User: The target is large ribosomal subunit protein bL21c from Cyanidium caldarium: MTNYAIVKASGRQLWFEPGKYYNINYVHANPGDKIIFYKVLLLKNTNSLLIGKPFVEKVEVHATILQHLKDKKITVFKMQAKKGTKKKKGYKTVLTKIKINCIHNHKK

The starting binder is a nanobody: EVQLVESGGGLVQPGRSLTLSCAASGFTSSLYLAGWYRQAPGKQRELVAAIDDSLTNAADSVKGRFTISRDNAKNSIYLQMNSLRPEDTALYYCAASSAANPNEMYWGQGTQVTVSS

Co-folded model of the target and the binder:
Amino acid sequence: MTNYAIVKASGRQLWFEPGKYYNINYVHANPGDKIIFYKVLLLKNTNSLLIGKPFVEKVEVHATILQHLKDKKITVFKMQAKKGTKKKKGYKTVLTKIKINCIHNHKK
Amino acid sequence: EVQLVESGGGLVQPGRSLTLSCAASGFTSSLYLAGWYRQAPGKQRELVAAIDDSLTNAADSVKGRFTISRDNAKNSIYLQMNSLRPEDTALYYCAASSAANPNEMYWGQGTQVTVSS
């Protein structure tokens, strides 16, 4: 059974599995730095599925910053062009590649 | 293309029941993780209930009143909502991933539930 956590970060819900790599919105940190996600919405363990209130208490997701990447140009325009928003400027989106080290549960 | 379509919402009186359905299409395999979220006006979207294989759970705010289930043969997810209260009024979203690509979460467009006299 695969353990995983659903984490709220940067206004998104992200599925994180230990040992896997993810490209997320830019994090102001250096490659090699370790970061912790505290906003864990859902945790799957071997025998349990835990839903937070809104966050699962005493559960943290530990990750290591690997590098910062440029992604292809992302324009909000593609999703909202017909609504008259002033979002015609192009963005050069910077993403941060991370490795999920573990899902740490402080329950004893 | 993967799509989730919610149905079953509507206007109901307090104390009544509704069953929400979420039909999944475009998945190449069985559903893996599925859940129901809701968002009331001016509030953050919250996870209400989730199901993964044989494991289910519901948020404390609806525990004992809402039950999630699924039918893998139909790739469908259900939310049985009993003893509805005005505070359950929200736009309800289905979310799911497939067993083939569990890291990809998909969302429906939502179905409105309004609980009011």
């Amino acid at each position: 059974m695969t353990n995983y956590a659903i984490v709220k970060a940067s206004g998104r819900q992200l599925w994180f599995e230990p040992g896997k790599y993810y490209n997320i919105n830019y994090v102001h940190a250096n490659p090699g730095d370790k970061i912790i996600f505290y906003k864990v919405l859902l945790l799957k363990n071997t025998n349990s599925l835990l839903i937070g209130k809104p966050f699962v208490e005493k559960v943290e997701v530990h990750a290591t910053i690997l590098q910062h990447l440029k992604d292809k140009k992302i324009t909000v325009f593609k999703m909202q062009a017909k609504k008259g928003t002033k979002k015609k400027k192009g963005y050069k989106t910077v993403l941060t590649k991370i490795k999920i080290n573990c899902i740490h549960n402080h329950k004893k | 293309e993967v799509q989730l379509v919610e149905s079953g919402g509507g206007l109901v009186q307090p104390g009544r029941s509704l069953t929400l359905s979420c039909a999944a299409s475009g998945f190449t395999s069985s559903l893996y993780l599925a859940g129901w979220y809701r968002q009331a006006p001016g509030k953050q979207r919250e996870l209400v209930a989730a199901i993964d294989d044989s494991l289910t759970n519901a948020a404390d705010s609806v525990k004992g009143r809402f039950t999630i289930s699924r039918d893998n043969a139909k790739n469908s997810i259900y939310l049985q909502m009993n003893s509805l209260r005005p505070e359950d009024t929200a736009l309800y979203y289905c979310a799911a991933s497939s067993a083939a690509n569990p890291n990809e979460m998909y969302w429906g467009q939502g179905t409105q539930v309004t609980v009011s006299s």

How does it sit on the target?

Expert: The predictions do not settle on a placement, so there are no reliable contacts to describe. All structures and binding effects here are computed, not observed. Residues are numbered sequentially along each chain, not by an antibody scheme. Each round mutates the best design so far, the incumbent, and is compared with it.

User: Does L55G favour binding or disfavour it?

Expert: It is predicted to disfavour it. Glycine removes a hydrophobic side chain from CDR2, but neither version has a dependable pose, so contacts cannot explain the loss. The starting design remains the incumbent.

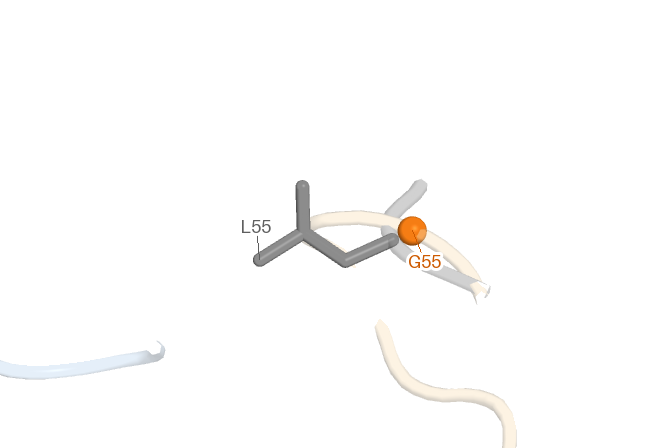
L55G, with the old binder overlaid on the new pose, the old side chain gray and the new orange; target residues, otherwise blue, are too distant to appear. Dashes in these pictures mark polar contacts in a single prediction; the text goes by what most predictions agree on, which may be fewer bonds.

User: Suppose someone swaps in I51L+A58Y. Is that an upgrade for binding?

Expert: No, a predicted downgrade. These CDR2 mutations reshape one aliphatic side chain and add an aromatic ring. The placement stays unresolved, leaving the cause unknown, and neither is kept.

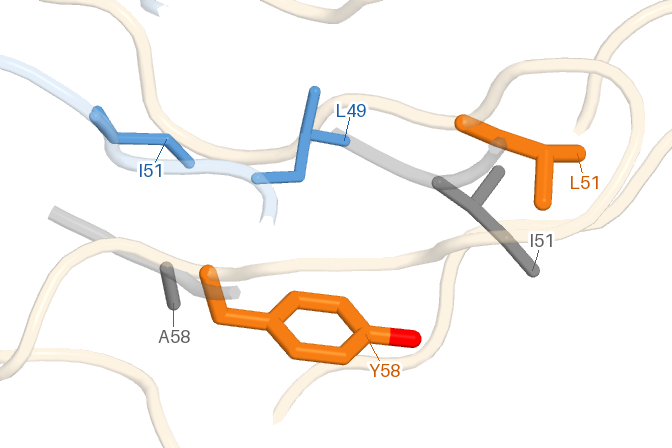
I51L+A58Y on the binder, with target L49 and I51.

User: If we make A50L+L55F, do we lose affinity?

Expert: Yes, predicted affinity falls. Both add hydrophobic bulk to CDR2, with no trustworthy contacts before or after to interpret. The pair is dropped.

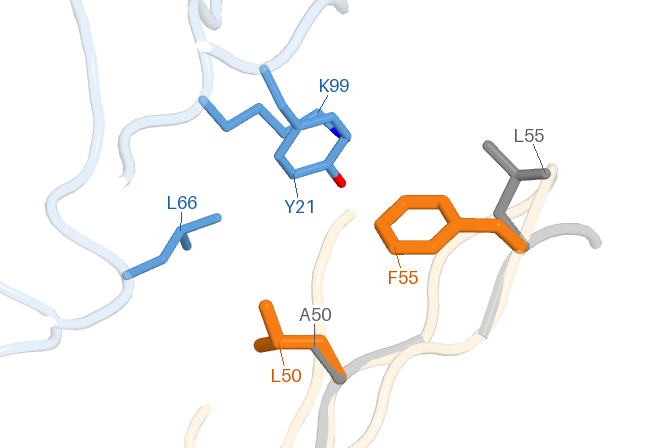
A50L+L55F, with the old binder overlaid on the new pose and target Y21, L66 and K99.

User: Does L33V+A50F compromise recognition of the target?

Expert: No, modelled recognition is essentially unaffected. A smaller side chain in CDR1 and a much larger one in CDR2 still give no settled pose, and the incumbent stands.

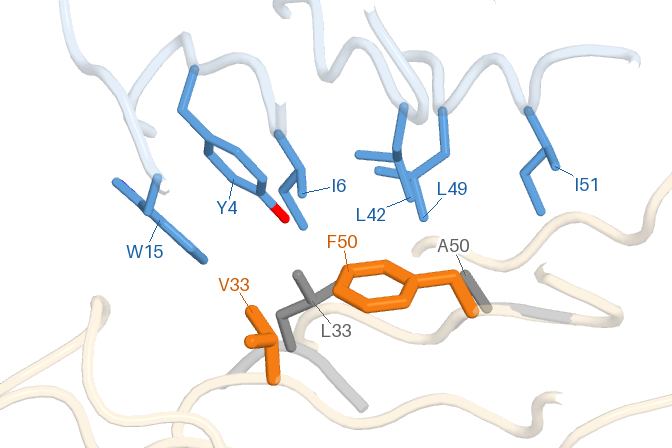
L33V+A50F with target Y4, I6, W15, L42, L49 and I51.

User: Verdict on L33F?

Expert: Beneficial, by prediction. Where L33 has no definable partners, F33 in CDR1 rests against target I6 and L42, and the binder now has a credible pose. The broad, flat ring probably covers these hydrophobic strand residues better than a branched side chain does. L33F is carried forward.

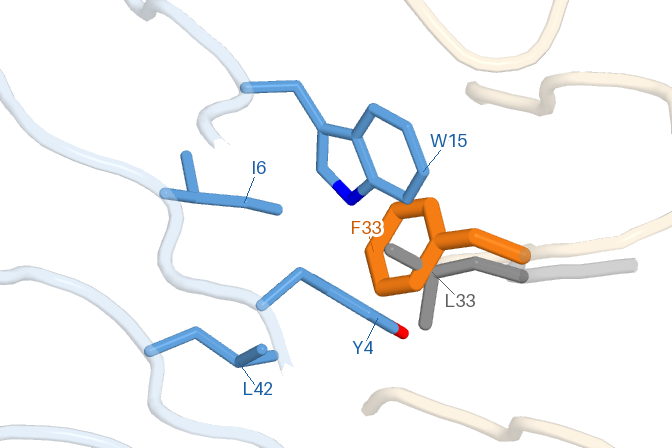
L33F with target Y4, I6, W15 and L42.

User: State how I51F+A59L alters the interaction between binder and target.

Expert: The computed interaction is diminished. In the incumbent's CDR2, I51 grazes target L49, and A59 grazes target I51. With both enlarged, the pose becomes uncertain. The extra bulk may disturb the fit, though either mutation could be responsible, and both are discarded.

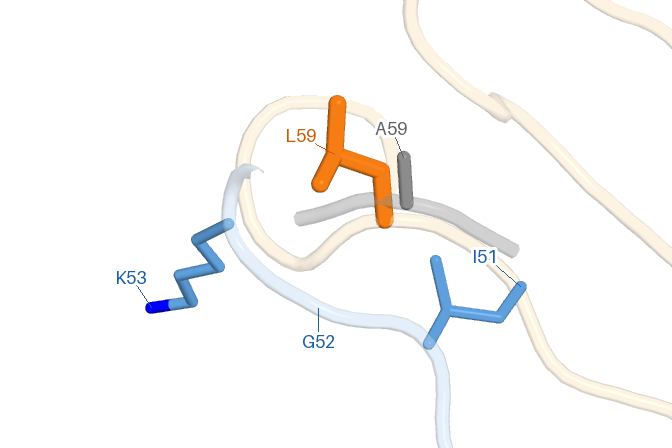
A59L with target I51, G52 and K53.

User: Does S54E+S97L favour binding or disfavour it?

Expert: It favours it in the model. Neither serine has a consistent partner. E54 in CDR2 reaches target K44 for a salt bridge, lies against target M1 and hydrogen-bonds to its backbone. L97 in CDR3 meets target W15.

Elsewhere, binder L55 and N57 gain packing with target L49, and binder W107 with target Q13, while packing is lost between binder D52 and target K44 and between binder N57 and target I51. An acid beside lysine and a leucine beside tryptophan both make chemical sense, but their contributions cannot be separated. Both join the incumbent.

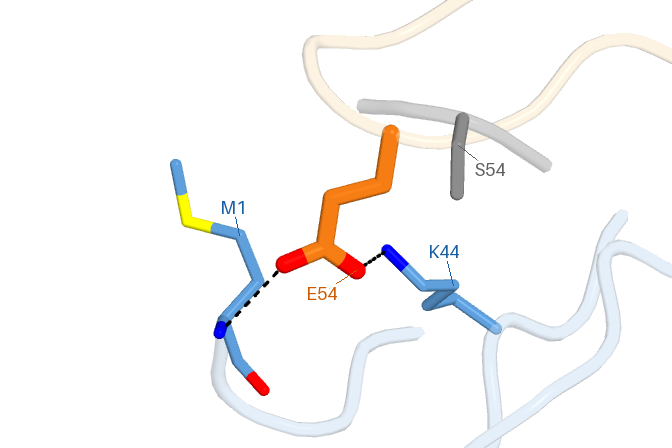
S54E with target M1 and K44.

User: Suppose we swap in A50V+L55H. Would that be an upgrade?

Expert: No, a large predicted downgrade. Binder A50 sits just within reach of target L42, L49 and I51, while L55 lies along target K44, N47, S48 and L49. After the mutations, no reliable pose remains. Valine may crowd the first site, or the more polar histidine may suit the second poorly. Neither is retained.

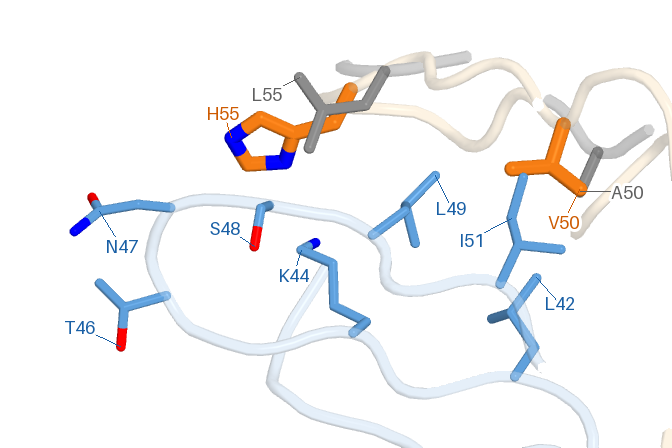
A50V+L55H with target L42, K44, N47, S48, L49 and I51.

User: If we make Y32K+T56S, do we lose affinity?

Expert: No, we are predicted to gain it. K32 in CDR1 preserves the tyrosine's contact with target W15 and adds a salt bridge to target E17. Binder position 56 only brushes target L49 either way. Lysine's hydrocarbon stem and charged tip offer a plausible explanation, although it is not tested alone. Both mutations are carried forward.

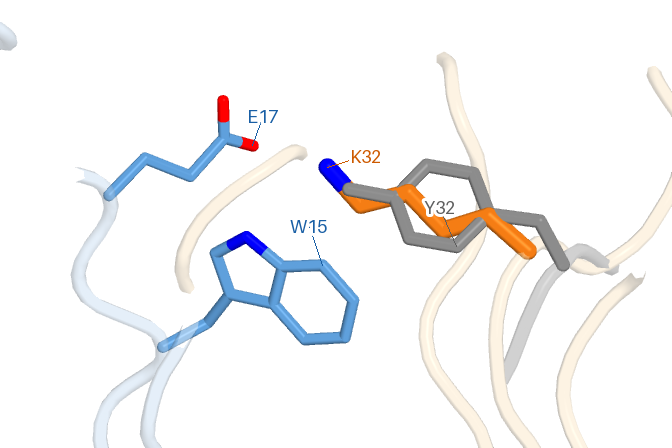
Y32K with target W15 and E17.

User: Does L55Q+N57I compromise recognition?

Expert: Yes, predicted recognition is compromised. Binder L55 contacts target K44, S48 and L49, whereas Q55 keeps only L49. N57I trades a hydrogen bond to the backbone of target L49 for packing against target L49, L50 and I51. Binder A59 gains contact with target I51, but E54 loses its hydrogen bond to target M1. The added packing apparently fails to repay these losses, so the incumbent stays.

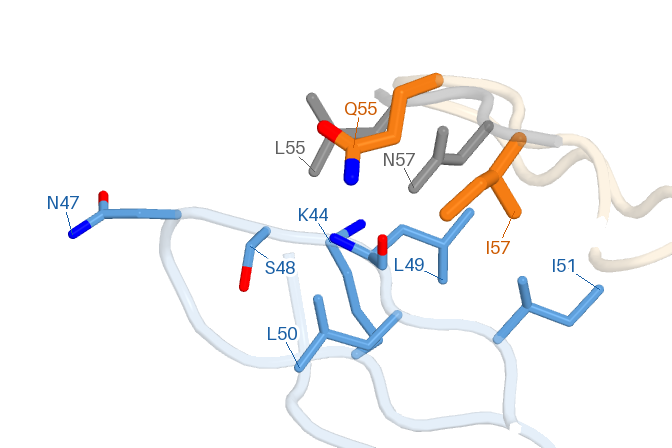
L55Q+N57I with target K44, S48, L49, L50 and I51.

User: Verdict on N57V+N103Y?

Expert: Detrimental, as computed. V57 touches target L49 and I51, and binder A59 again meets target I51, but valine's side chain cannot make asparagine's hydrogen bond. In CDR3, Y103 still leans on target Y22 and bonds to the backbone of target W15, now through its own backbone. Two losing pairs share the removal of N57, which suggests, without proving, that its hydrogen bond matters. The pair is rejected.

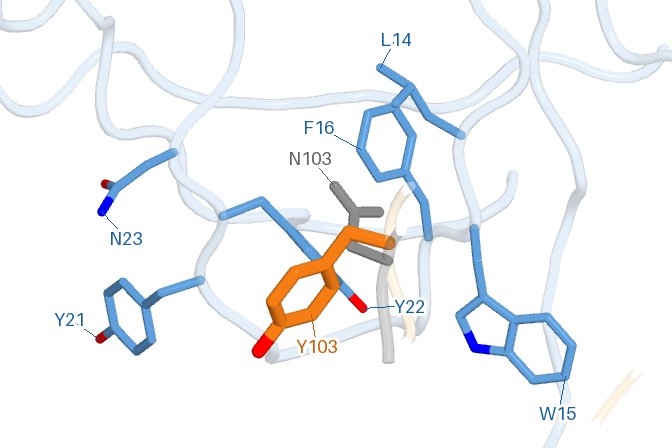
N103Y with target L14, W15, F16 and Y22.

User: State how M105L alters the interaction.

Expert: It leaves the predicted interaction about as strong as before. M105 in CDR3 rests on target I6, whereas L105 only skims target Q13, and binder K32 picks up contact with target M1. The methionine's contact seems dispensable or compensated. With no clear gain, M105 stays.

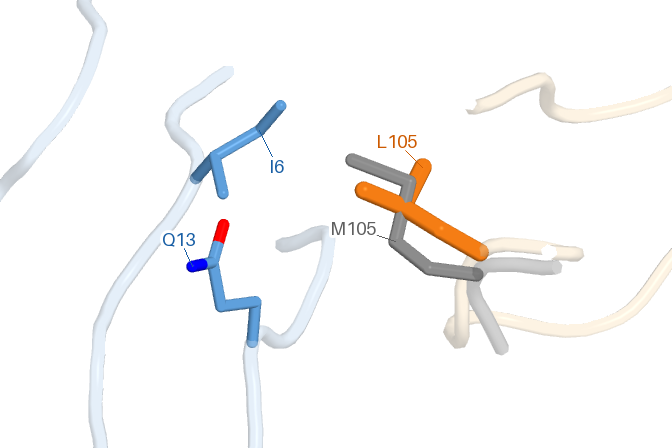
M105L with target I6 and Q13.

User: Does A50L alone favour binding or disfavour it?

Expert: It strongly disfavours predicted binding. Alanine lightly touches target L42, L49 and I51, and with leucine the binder loses its defined placement. Hydrophobic as that patch is, this pose probably leaves little room above it. The earlier neutral pair containing A50F has a different residue at position 33 and no settled pose to lose. A50 is kept.

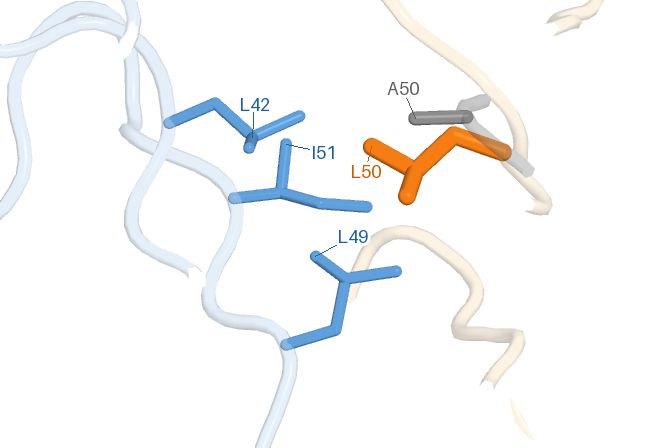
A50L with target L42, L49 and I51.

User: Suppose someone swaps in F33Y+P102Y. Is that an upgrade?

Expert: No, more of a wash in the predictions. Y33 covers target I6, W15 and L42 just as the incumbent's F33 does, consistent with the shared ring being what counts. P102 in CDR3 has only a glancing contact with target W15, and Y102 finds no lasting partner. The incumbent is unchanged.

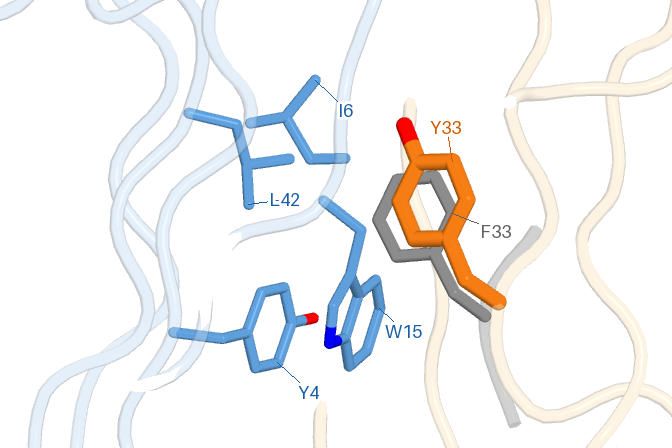
F33Y with target Y4, I6, W15 and L42.

User: If we make L55D+N103G, do we lose affinity?

Expert: Yes, affinity is expected to fall. D55 forms a salt bridge with target K44 and still touches target L49, but gives up leucine's packing against K44 and S48. G103 loses the hydrogen bond to target W15 and only grazes target L14, W15 and Y22. The new charge pair seems insufficient to offset the losses at the two sites, and neither mutation is adopted.

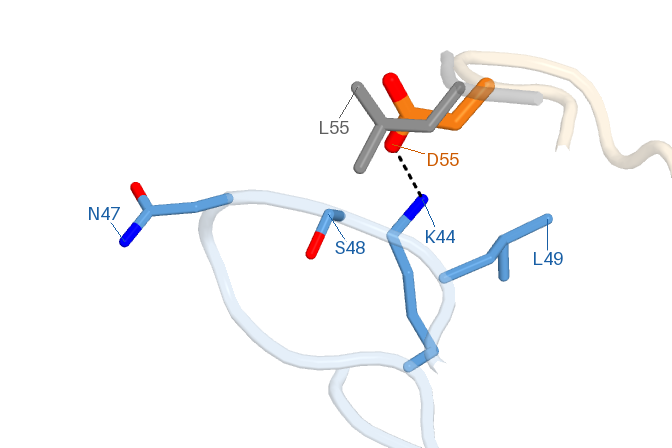
L55D with target K44, N47, S48 and L49.

User: Does F33M+D53W compromise recognition?

Expert: Yes, modelled recognition is severely compromised. M33 retains target I6 and W15 but loses L42. D53 in CDR2 is in faint contact with target M1, while W53 engages nothing consistently. Losing the ring at 33 may hurt, as may replacing a small acid with bulky tryptophan, but these modest contact changes do not fully explain so large a drop. The incumbent holds.

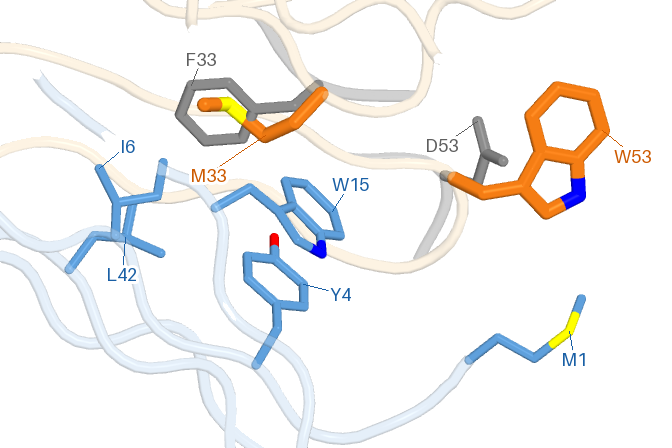
F33M+D53W with target M1, Y4, I6, W15 and L42.

User: Which design is best overall?

Expert: The one carrying Y32K+L33F+S54E+T56S+S97L: EVQLVESGGGLVQPGRSLTLSCAASGFTSSLKFAGWYRQAPGKQRELVAAIDDELSNAADSVKGRFTISRDNAKNSIYLQMNSLRPEDTALYYCAALSAANPNEMYWGQGTQVTVSS

It is predicted to bind far better than the starting design, with moderate confidence in its interface.

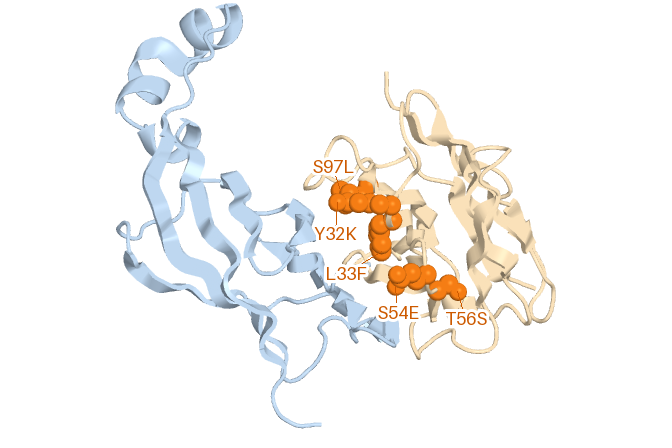
The whole final complex, with the target pale blue, the binder pale orange and side chains that differ from the start as orange spheres.

User: What does this target want from a binder?

Expert: The predictions favour hydrophobic cover for target I6, W15 and L42, surrounded by polar partners. The clearest gain is an aromatic ring at binder position 33, phenylalanine or apparently tyrosine, with L97 also lying against W15. Around that centre, binder K32 pairs with target E17, and binder D52 and E54 with target K44. Leucine at 55 supplies packing, while asparagines at 57 and 103 hydrogen-bond to the target backbone at L49 and W15, though support for these choices comes from paired mutations.

The framework also takes part, at positions no round tests. Binder Y37 and W107 meet target Q13, Q44 hydrogen-bonds to target K8, L47 covers target L42 and I51, and D60 pairs with target K53.

In this pose, the predictions favour keeping binder position 50 small, and they tolerate leucine at 105. They disfavour the pairs that enlarge binder positions 51 and 59, make 55 polar, trade the hydrogen bond at 57 for hydrophobic contact, or remove the ring at 33 while adding bulk at 53.